Designing a Nanobody against a Streptomyces Methyltransferase-Domain Protein

The target is a methyltransferase type 11 domain-containing protein from Streptomyces. Every structure and every binding result described here is a computer prediction, not a measurement.

Target, numbered sequentially along the chain shown: MTPRYLRNPGEPVYDVDARRYVDVTDARADADLHDVFTDIYRTNRWGSDETRSGPGSELQRMKRVMAQISELVRELGVRSVLDAPCGDFNWMRYVDLHGADYLGGDVVAELVESNRARYRSPGRDFQLLDFTAQPVPRVDLILCRDALVHFSYQHVVEALTRFRESGSRYLLTTTFFGTPANTDILTGWWRPINLRLAPFGLPEPLRVIGDDESDDFYEDKALALWDLGQIPARFPGYEPAAAESGSLGA

Starting nanobody, numbered the same way: EVQLAESGGGLVEPGGSLRLSCAASGRGFRAYRMGWGRQAPGKQRELVATIDIGDYARYVDSVKGRFTISRDNAKNTVYLQMNSLKPEDTAVYYCNAKLQAPPPGGETSWGQGTQVTVSS

1. The first design makes two replacements in the nanobody, Y56H in CDR2 and P103L in CDR3. It is less likely to bind than the starting design, by the model, so the starting design remains the working design. Tyr56 begins with a side-chain hydrogen bond to the backbone of the target's Gly178 and lies against Gly178, Thr179 and Pro180. His56 loses that bond and rests on Pro180 and Ala181 instead. In CDR3, Pro103 only grazes the target's Tyr14, while Leu103 gains contact with Tyr14, Val16 and Arg45. The extra nonpolar contact from leucine apparently does not make up for what is lost, though the pair cannot be separated.

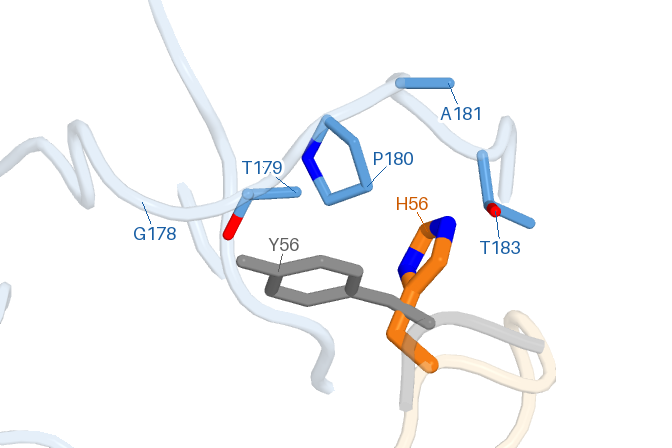
Close-up of Y56H, with the old side chain in gray, the new one in orange and the target's Gly178, Thr179, Pro180, Ala181 and Thr183 in blue. Only one of the repeated predictions is pictured each time, with dashes for its possible hydrogen bonds; the text follows the consensus of the predictions, so the two can differ.

2. Next come Y56S in CDR2 and T108D, late in CDR3. This design is computed to be favorable and becomes the working design. Ser56 is much smaller than tyrosine: it gives up the hydrogen bond to Gly178 and keeps only its contact with the target's Pro180. Residue 108 has no steady contact with the target, either as threonine or as aspartate. The nanobody also shifts its pose on the target. The listed contacts therefore do not explain the gain, and neither replacement can claim it alone.

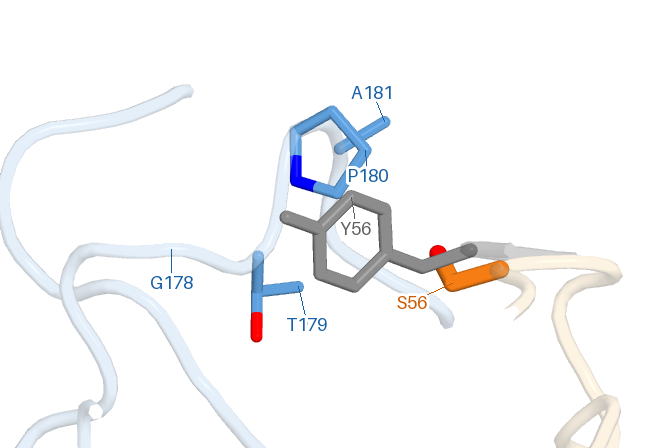
Close-up of Y56S with the target's Gly178, Thr179, Pro180 and Ala181.

3. The third design combines D52E in CDR2 with A101R in CDR3. By the model it is less likely to bind, and the working design stays. Asp52 only brushes the target's Pro192, whereas Glu52 lies against Pro192 and Tyr218 and hydrogen-bonds to Tyr218. Ala101 starts out against the target's Trp189; Arg101 leaves it for Tyr21. Elsewhere in CDR3, after a shift in pose, Gln100 gains a hydrogen bond to Tyr218 and Pro102 a contact with His150. With so much gained, the drop is hard to read from contacts, but a bulky, charged arginine may fit poorly where a small alanine met a tryptophan.

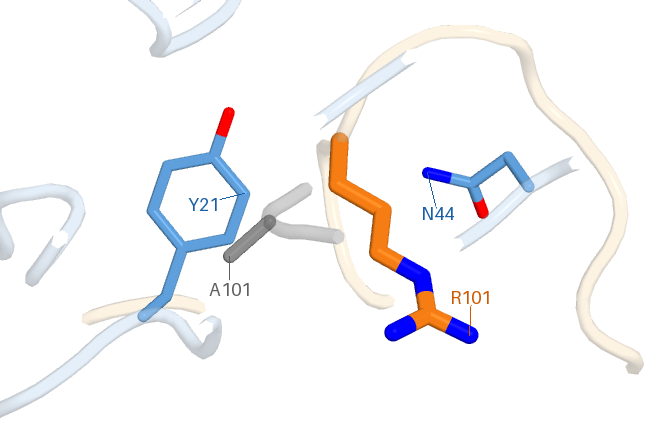
Close-up of A101R, with the old binder laid onto the new pose, and the target's Tyr21 and Asn44.

4. Here the replacements are R30G in CDR1 and P102V in CDR3. The result is computed to be unfavorable, and the working design is kept. Arg30 merely skims the target's Trp189, while Gly30 makes a hydrogen bond to Tyr21 through its own backbone. Pro102 sits against the target's Ile40, Gly188 and Trp189; Val102 keeps Trp189, adds Tyr14 and drops the other two. The pose moves as well: Ala31 loses Trp189, and the backbone pairing with the target's Trp190 passes from Gln100 to Ala101, while Gln100 bonds to Tyr218. Less nonpolar contact around Trp189 may be part of the cost.

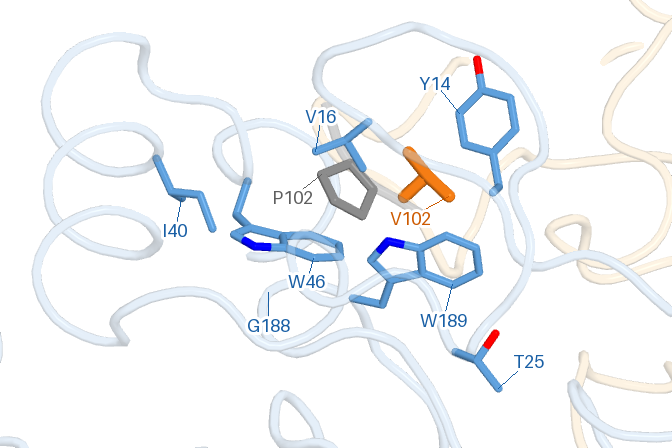
Close-up of P102V with the target's Tyr14, Val16, Thr25, Ile40, Trp46, Gly188 and Trp189.

5. Two CDR2 positions change together, I53V and R58K. This design is far less likely to bind, by the model, and the working design stands. Ile53 rests against the target's Trp189 and Arg191. Arg58 does more: it forms a salt bridge with Asp220, hydrogen-bonds to Thr179 and to the backbone of Phe217, and lies along Phe217 and Tyr218. With both replacements, the model cannot place the nanobody reliably, so there are no new contacts to compare. Lysine keeps the positive charge, which suggests that charge alone may not replace all that arginine does here, although I53V may share the blame.

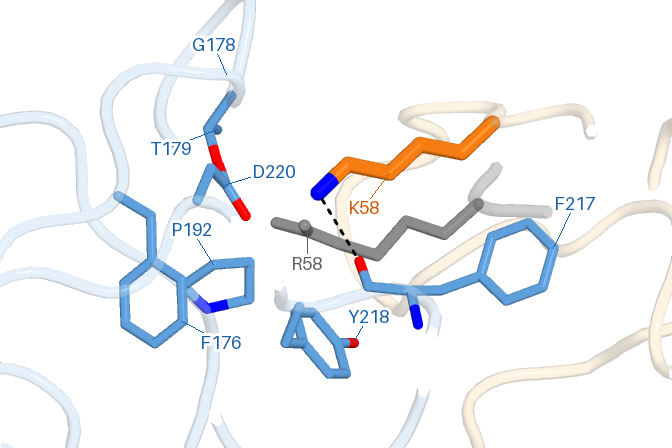
Close-up of R58K with the target's Phe176, Gly178, Thr179, Pro192, Phe217, Tyr218 and Asp220.

6. The next design pairs A31I in CDR1 with R58E in CDR2. It is computed to be strongly unfavorable and is not carried forward. Ala31 starts against the target's Trp189, and Arg58 holds the same salt bridge to Asp220, hydrogen bonds and Phe217 and Tyr218 contacts as before. Again the model offers no pose to trust. Glutamate reverses the charge at position 58, so repulsion from the target's Asp220 is a likely contributor, but A31I is not tested separately.

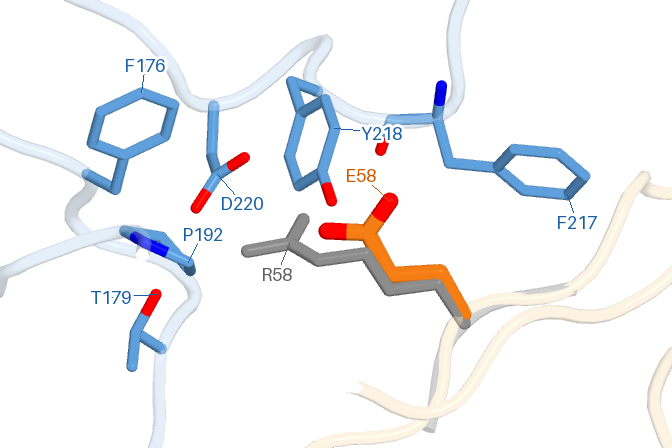
Close-up of R58E, with the variant laid onto the earlier design's pose, and the target's Phe176, Thr179, Pro192, Phe217, Tyr218 and Asp220.

7. Now S56N and R58V, both in CDR2. This one, too, is much less likely to bind, by the model, and the working design does not change. Ser56 has only its contact with the target's Pro180 to lose, whereas Arg58 has its whole set of polar and aromatic partners. The prediction yields no dependable pose for either new side chain. Valine has no charge to pair with Asp220 and cannot hydrogen-bond through its side chain, which probably hurts, with any share due to S56N unknown.

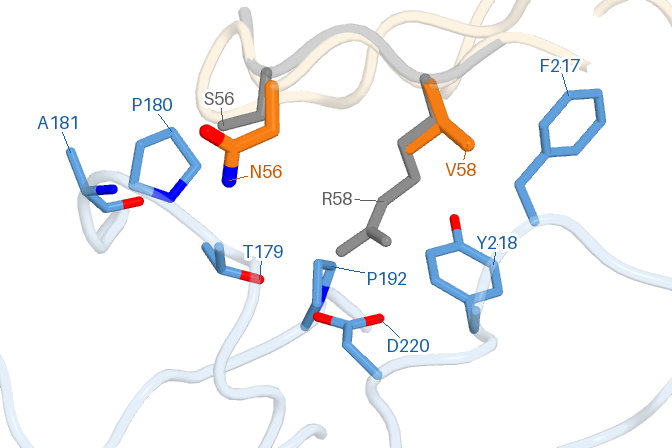
Close-up of R58V and S56N, with the variant laid onto the earlier design's pose, and the target's Thr179, Pro180, Ala181, Pro192, Phe217, Tyr218 and Asp220.

8. This design brings back D52E in CDR2, now alongside Q100M in CDR3. By the model it is more likely to bind, and it becomes the new working design. Glu52 again settles against the target's Pro192 and Tyr218, with a hydrogen bond to Tyr218, where Asp52 only grazed Pro192. Met100 keeps what Gln100 had: backbone-to-backbone hydrogen bonding with Trp190 and contact with that residue. The pose shifts, and Arg27 in CDR1 loses its salt bridge with the target's Asp23. Glutamate's longer side chain may help it engage Tyr218, but the pair is judged together.

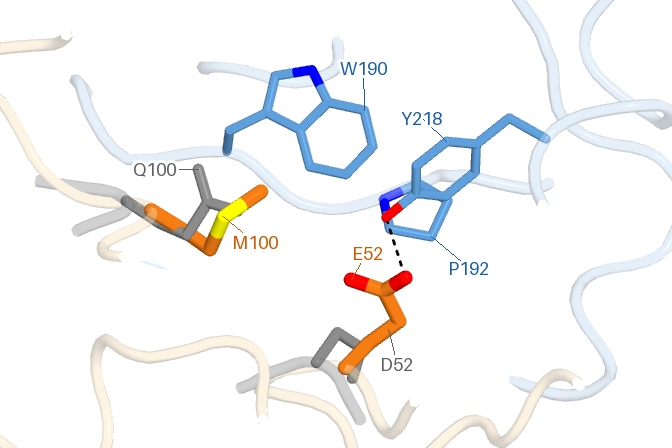
Close-up of Q100M and D52E with the target's Trp190, Pro192 and Tyr218.

9. S56Y restores the original tyrosine in CDR2, and P104G changes CDR3. The outcome is computed to be neutral, about level with the working design, which is retained. Ser56 now touches the target's Pro180 and hydrogen-bonds to the backbone of Ala181; Tyr56 keeps only the Pro180 contact. Pro104 skims Thr43 and Asn44, and Gly104 skims Arg45 instead. The pose moves, and Pro102 loses Ile40. Those small losses leave no clear mark on the prediction, and the contacts do not say why.

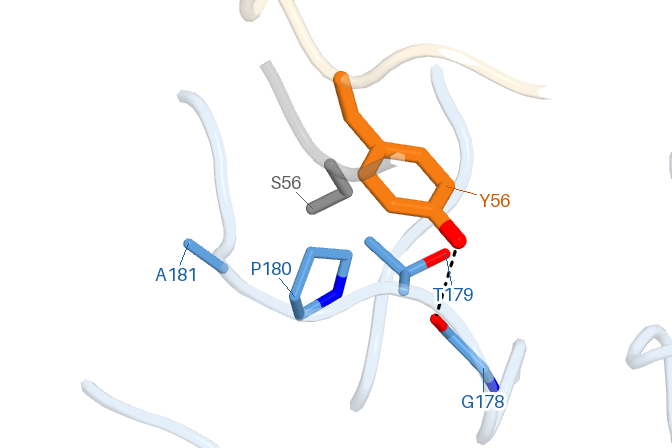
Close-up of S56Y with the target's Gly178, Thr179, Pro180 and Ala181.

10. Two CDR3 replacements follow, G105W and E107V. Compared with the working design, this one is computed to be neither favorable nor unfavorable, so nothing is carried forward. Gly105 has no steady contact, but Trp105 lies against the target's His150, Gly188, Trp189 and Trp190. Residue 107 stays clear of the target in both forms. After a shift in pose, the nanobody's Arg33 and Lys98 both form salt bridges with Asp216. That is a long list of gains with no predicted benefit, and the contacts alone do not explain it.

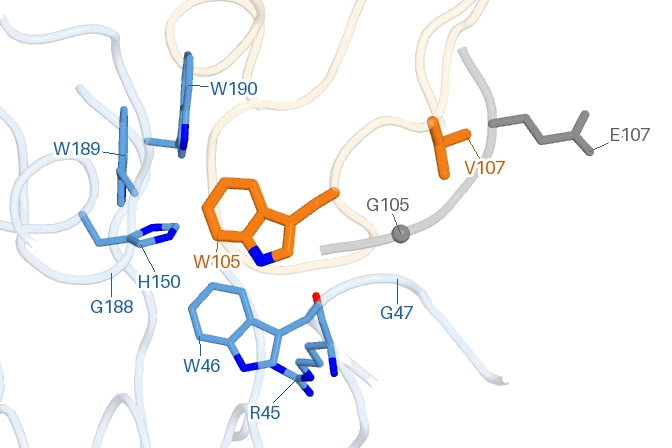
Close-up of G105W and E107V with the target's Arg45, Trp46, Gly47, His150, Gly188, Trp189 and Trp190.

11. The replacements here are A31L in CDR1 and P103D in CDR3. The design is less likely to bind, by the model, and the working design holds. Leu31 keeps Ala31's contact with the target's Trp189 and adds Pro12 and Tyr21. Pro103 gives up its contact with Arg19, and Asp103 just grazes Asn44. As the pose shifts, Ser56 loses its hydrogen bond to Ala181 and Met100 its backbone pairing with Trp190. The added nonpolar contact from leucine seems not to offset these lost polar links.

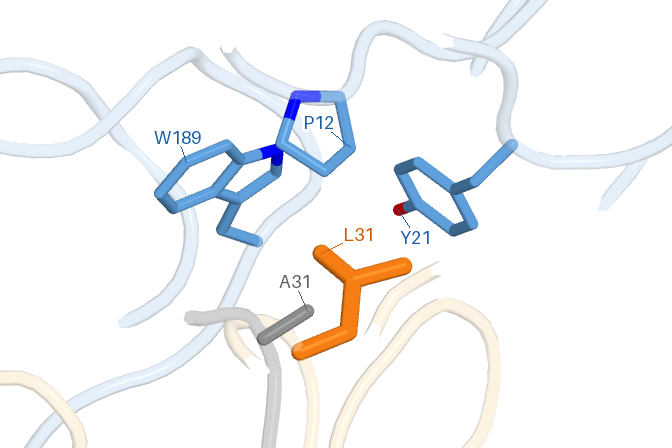
Close-up of A31L with the target's Pro12, Tyr21 and Trp189.

12. R27P in CDR1 is combined with A101R in CDR3. This is computed to be strongly unfavorable, and the working design stays put. Arg27 had only a light touch on the target's Tyr21, and Pro27 has no steady contact. Ala101 sits against Tyr21 and Trp189, but Arg101 merely brushes His150. The pose shifts, Ser56 loses both Pro180 and Ala181, and Met100 loses its backbone pairing with Trp190. As in the earlier A101R design, a large charged side chain may suit this spot badly, though R27P could also contribute.

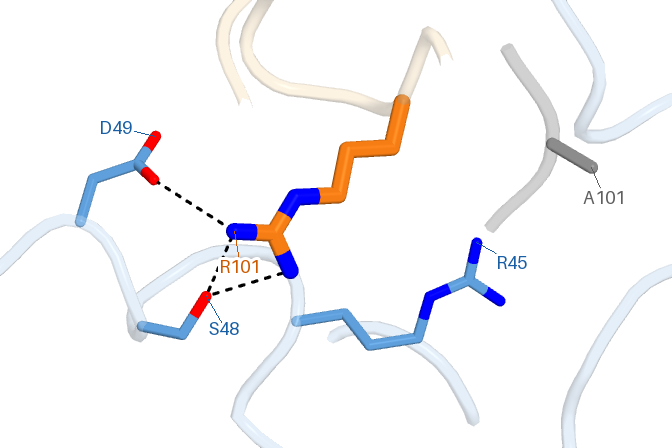
Close-up of A101R, with the old binder laid onto the new pose, and the target's Arg45, Ser48 and Asp49.

13. In CDR3, M100Q returns position 100 to its original glutamine, and P104L comes with it. This design is more likely to bind, by the model, and becomes the working design. Gln100 has the same backbone pairing and contact with the target's Trp190 as Met100. Pro104 grazed Thr43 and Asn44; Leu104 lightly touches Arg45, Trp46, His150, Gly188, Trp189 and Trp190. A larger nonpolar side chain near these tryptophans is a plausible help, but the pose also shifts and the two replacements are not separated.

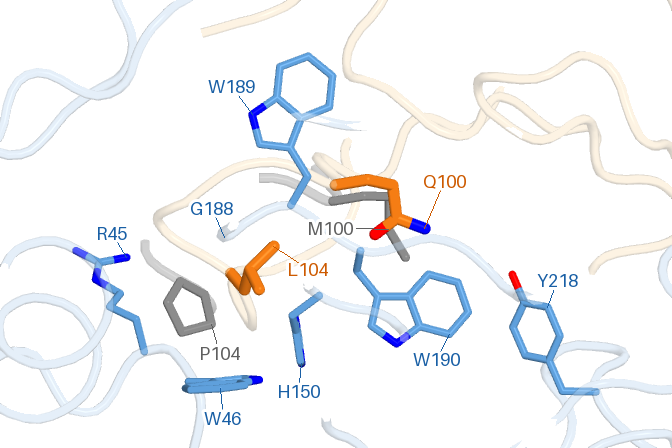
Close-up of P104L and M100Q with the target's Arg45, Trp46, His150, Gly188, Trp189, Trp190 and Tyr218.

14. I53Y and S56R both fall in CDR2. The design is computed to be strongly unfavorable, and the working design is unchanged. Ile53 leaves behind the target's Trp189 and Arg191; Tyr53 hydrogen-bonds to Glu11 and rests on Thr183. Residue 56 trades Pro180 for Ala181. With the pose shifted, Leu104 gains firmer contact with Trp190, but Arg33 loses its hydrogen bond to Tyr218. Losing isoleucine's nonpolar contact with Trp189 may matter most, though S56R changes at the same time.

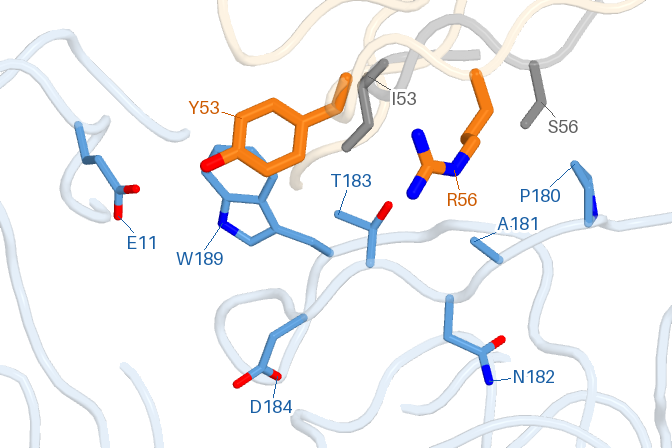
Close-up of I53Y and S56R with the target's Glu11, Pro180, Ala181, Asn182, Thr183, Asp184 and Trp189.

The best design overall is therefore the one from the thirteenth paragraph. It differs from the start by D52E, Y56S, P104L and T108D, and by the model it is far more likely to bind than the starting design.

Final nanobody: EVQLAESGGGLVEPGGSLRLSCAASGRGFRAYRMGWGRQAPGKQRELVATIEIGDSARYVDSVKGRFTISRDNAKNTVYLQMNSLKPEDTAVYYCNAKLQAPPLGGEDSWGQGTQVTVSS

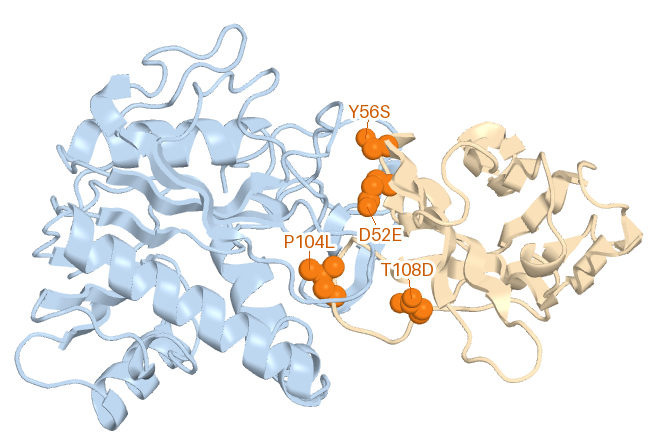
The whole final complex, with the target in pale blue, the binder in pale orange and the side chains that differ from the start as orange spheres.

What does this target want from a binder? The predictions most consistently favor arginine at nanobody position 58, where it meets the target's Asp220, Thr179, Phe217 and Tyr218. Lysine, glutamate and valine all come with large predicted losses, each alongside a second replacement. Position 53 appears to want a nonpolar side chain against Trp189 and Arg191; isoleucine is the safest choice, since the valine and tyrosine designs both fare far worse, again in pairs.

Around Trp189, the predictions favor small or compact residues: alanine at 31 and 101, and proline at 102. Arginine at 101 is best avoided, as both designs carrying it lose. At position 100, glutamine and methionine both keep the backbone pairing with Trp190, so that link seems to matter more than the side chain. Glutamate at 52 gives a polar partner for Tyr218, and leucine at 104 adds nonpolar surface near the tryptophans; each appears in a favorable pair, without proof of its own share.

Position 56 looks tolerant of serine or tyrosine, while histidine, asparagine and arginine appear only in losing pairs. Leu47, Thr50 and Val60 all rest on the target's Phe217, and Arg33 reaches Asp216 and Tyr218; none of these four was varied, so keeping them is merely prudent. Finally, more contacts do not guarantee a better prediction, as tryptophan at 105 shows.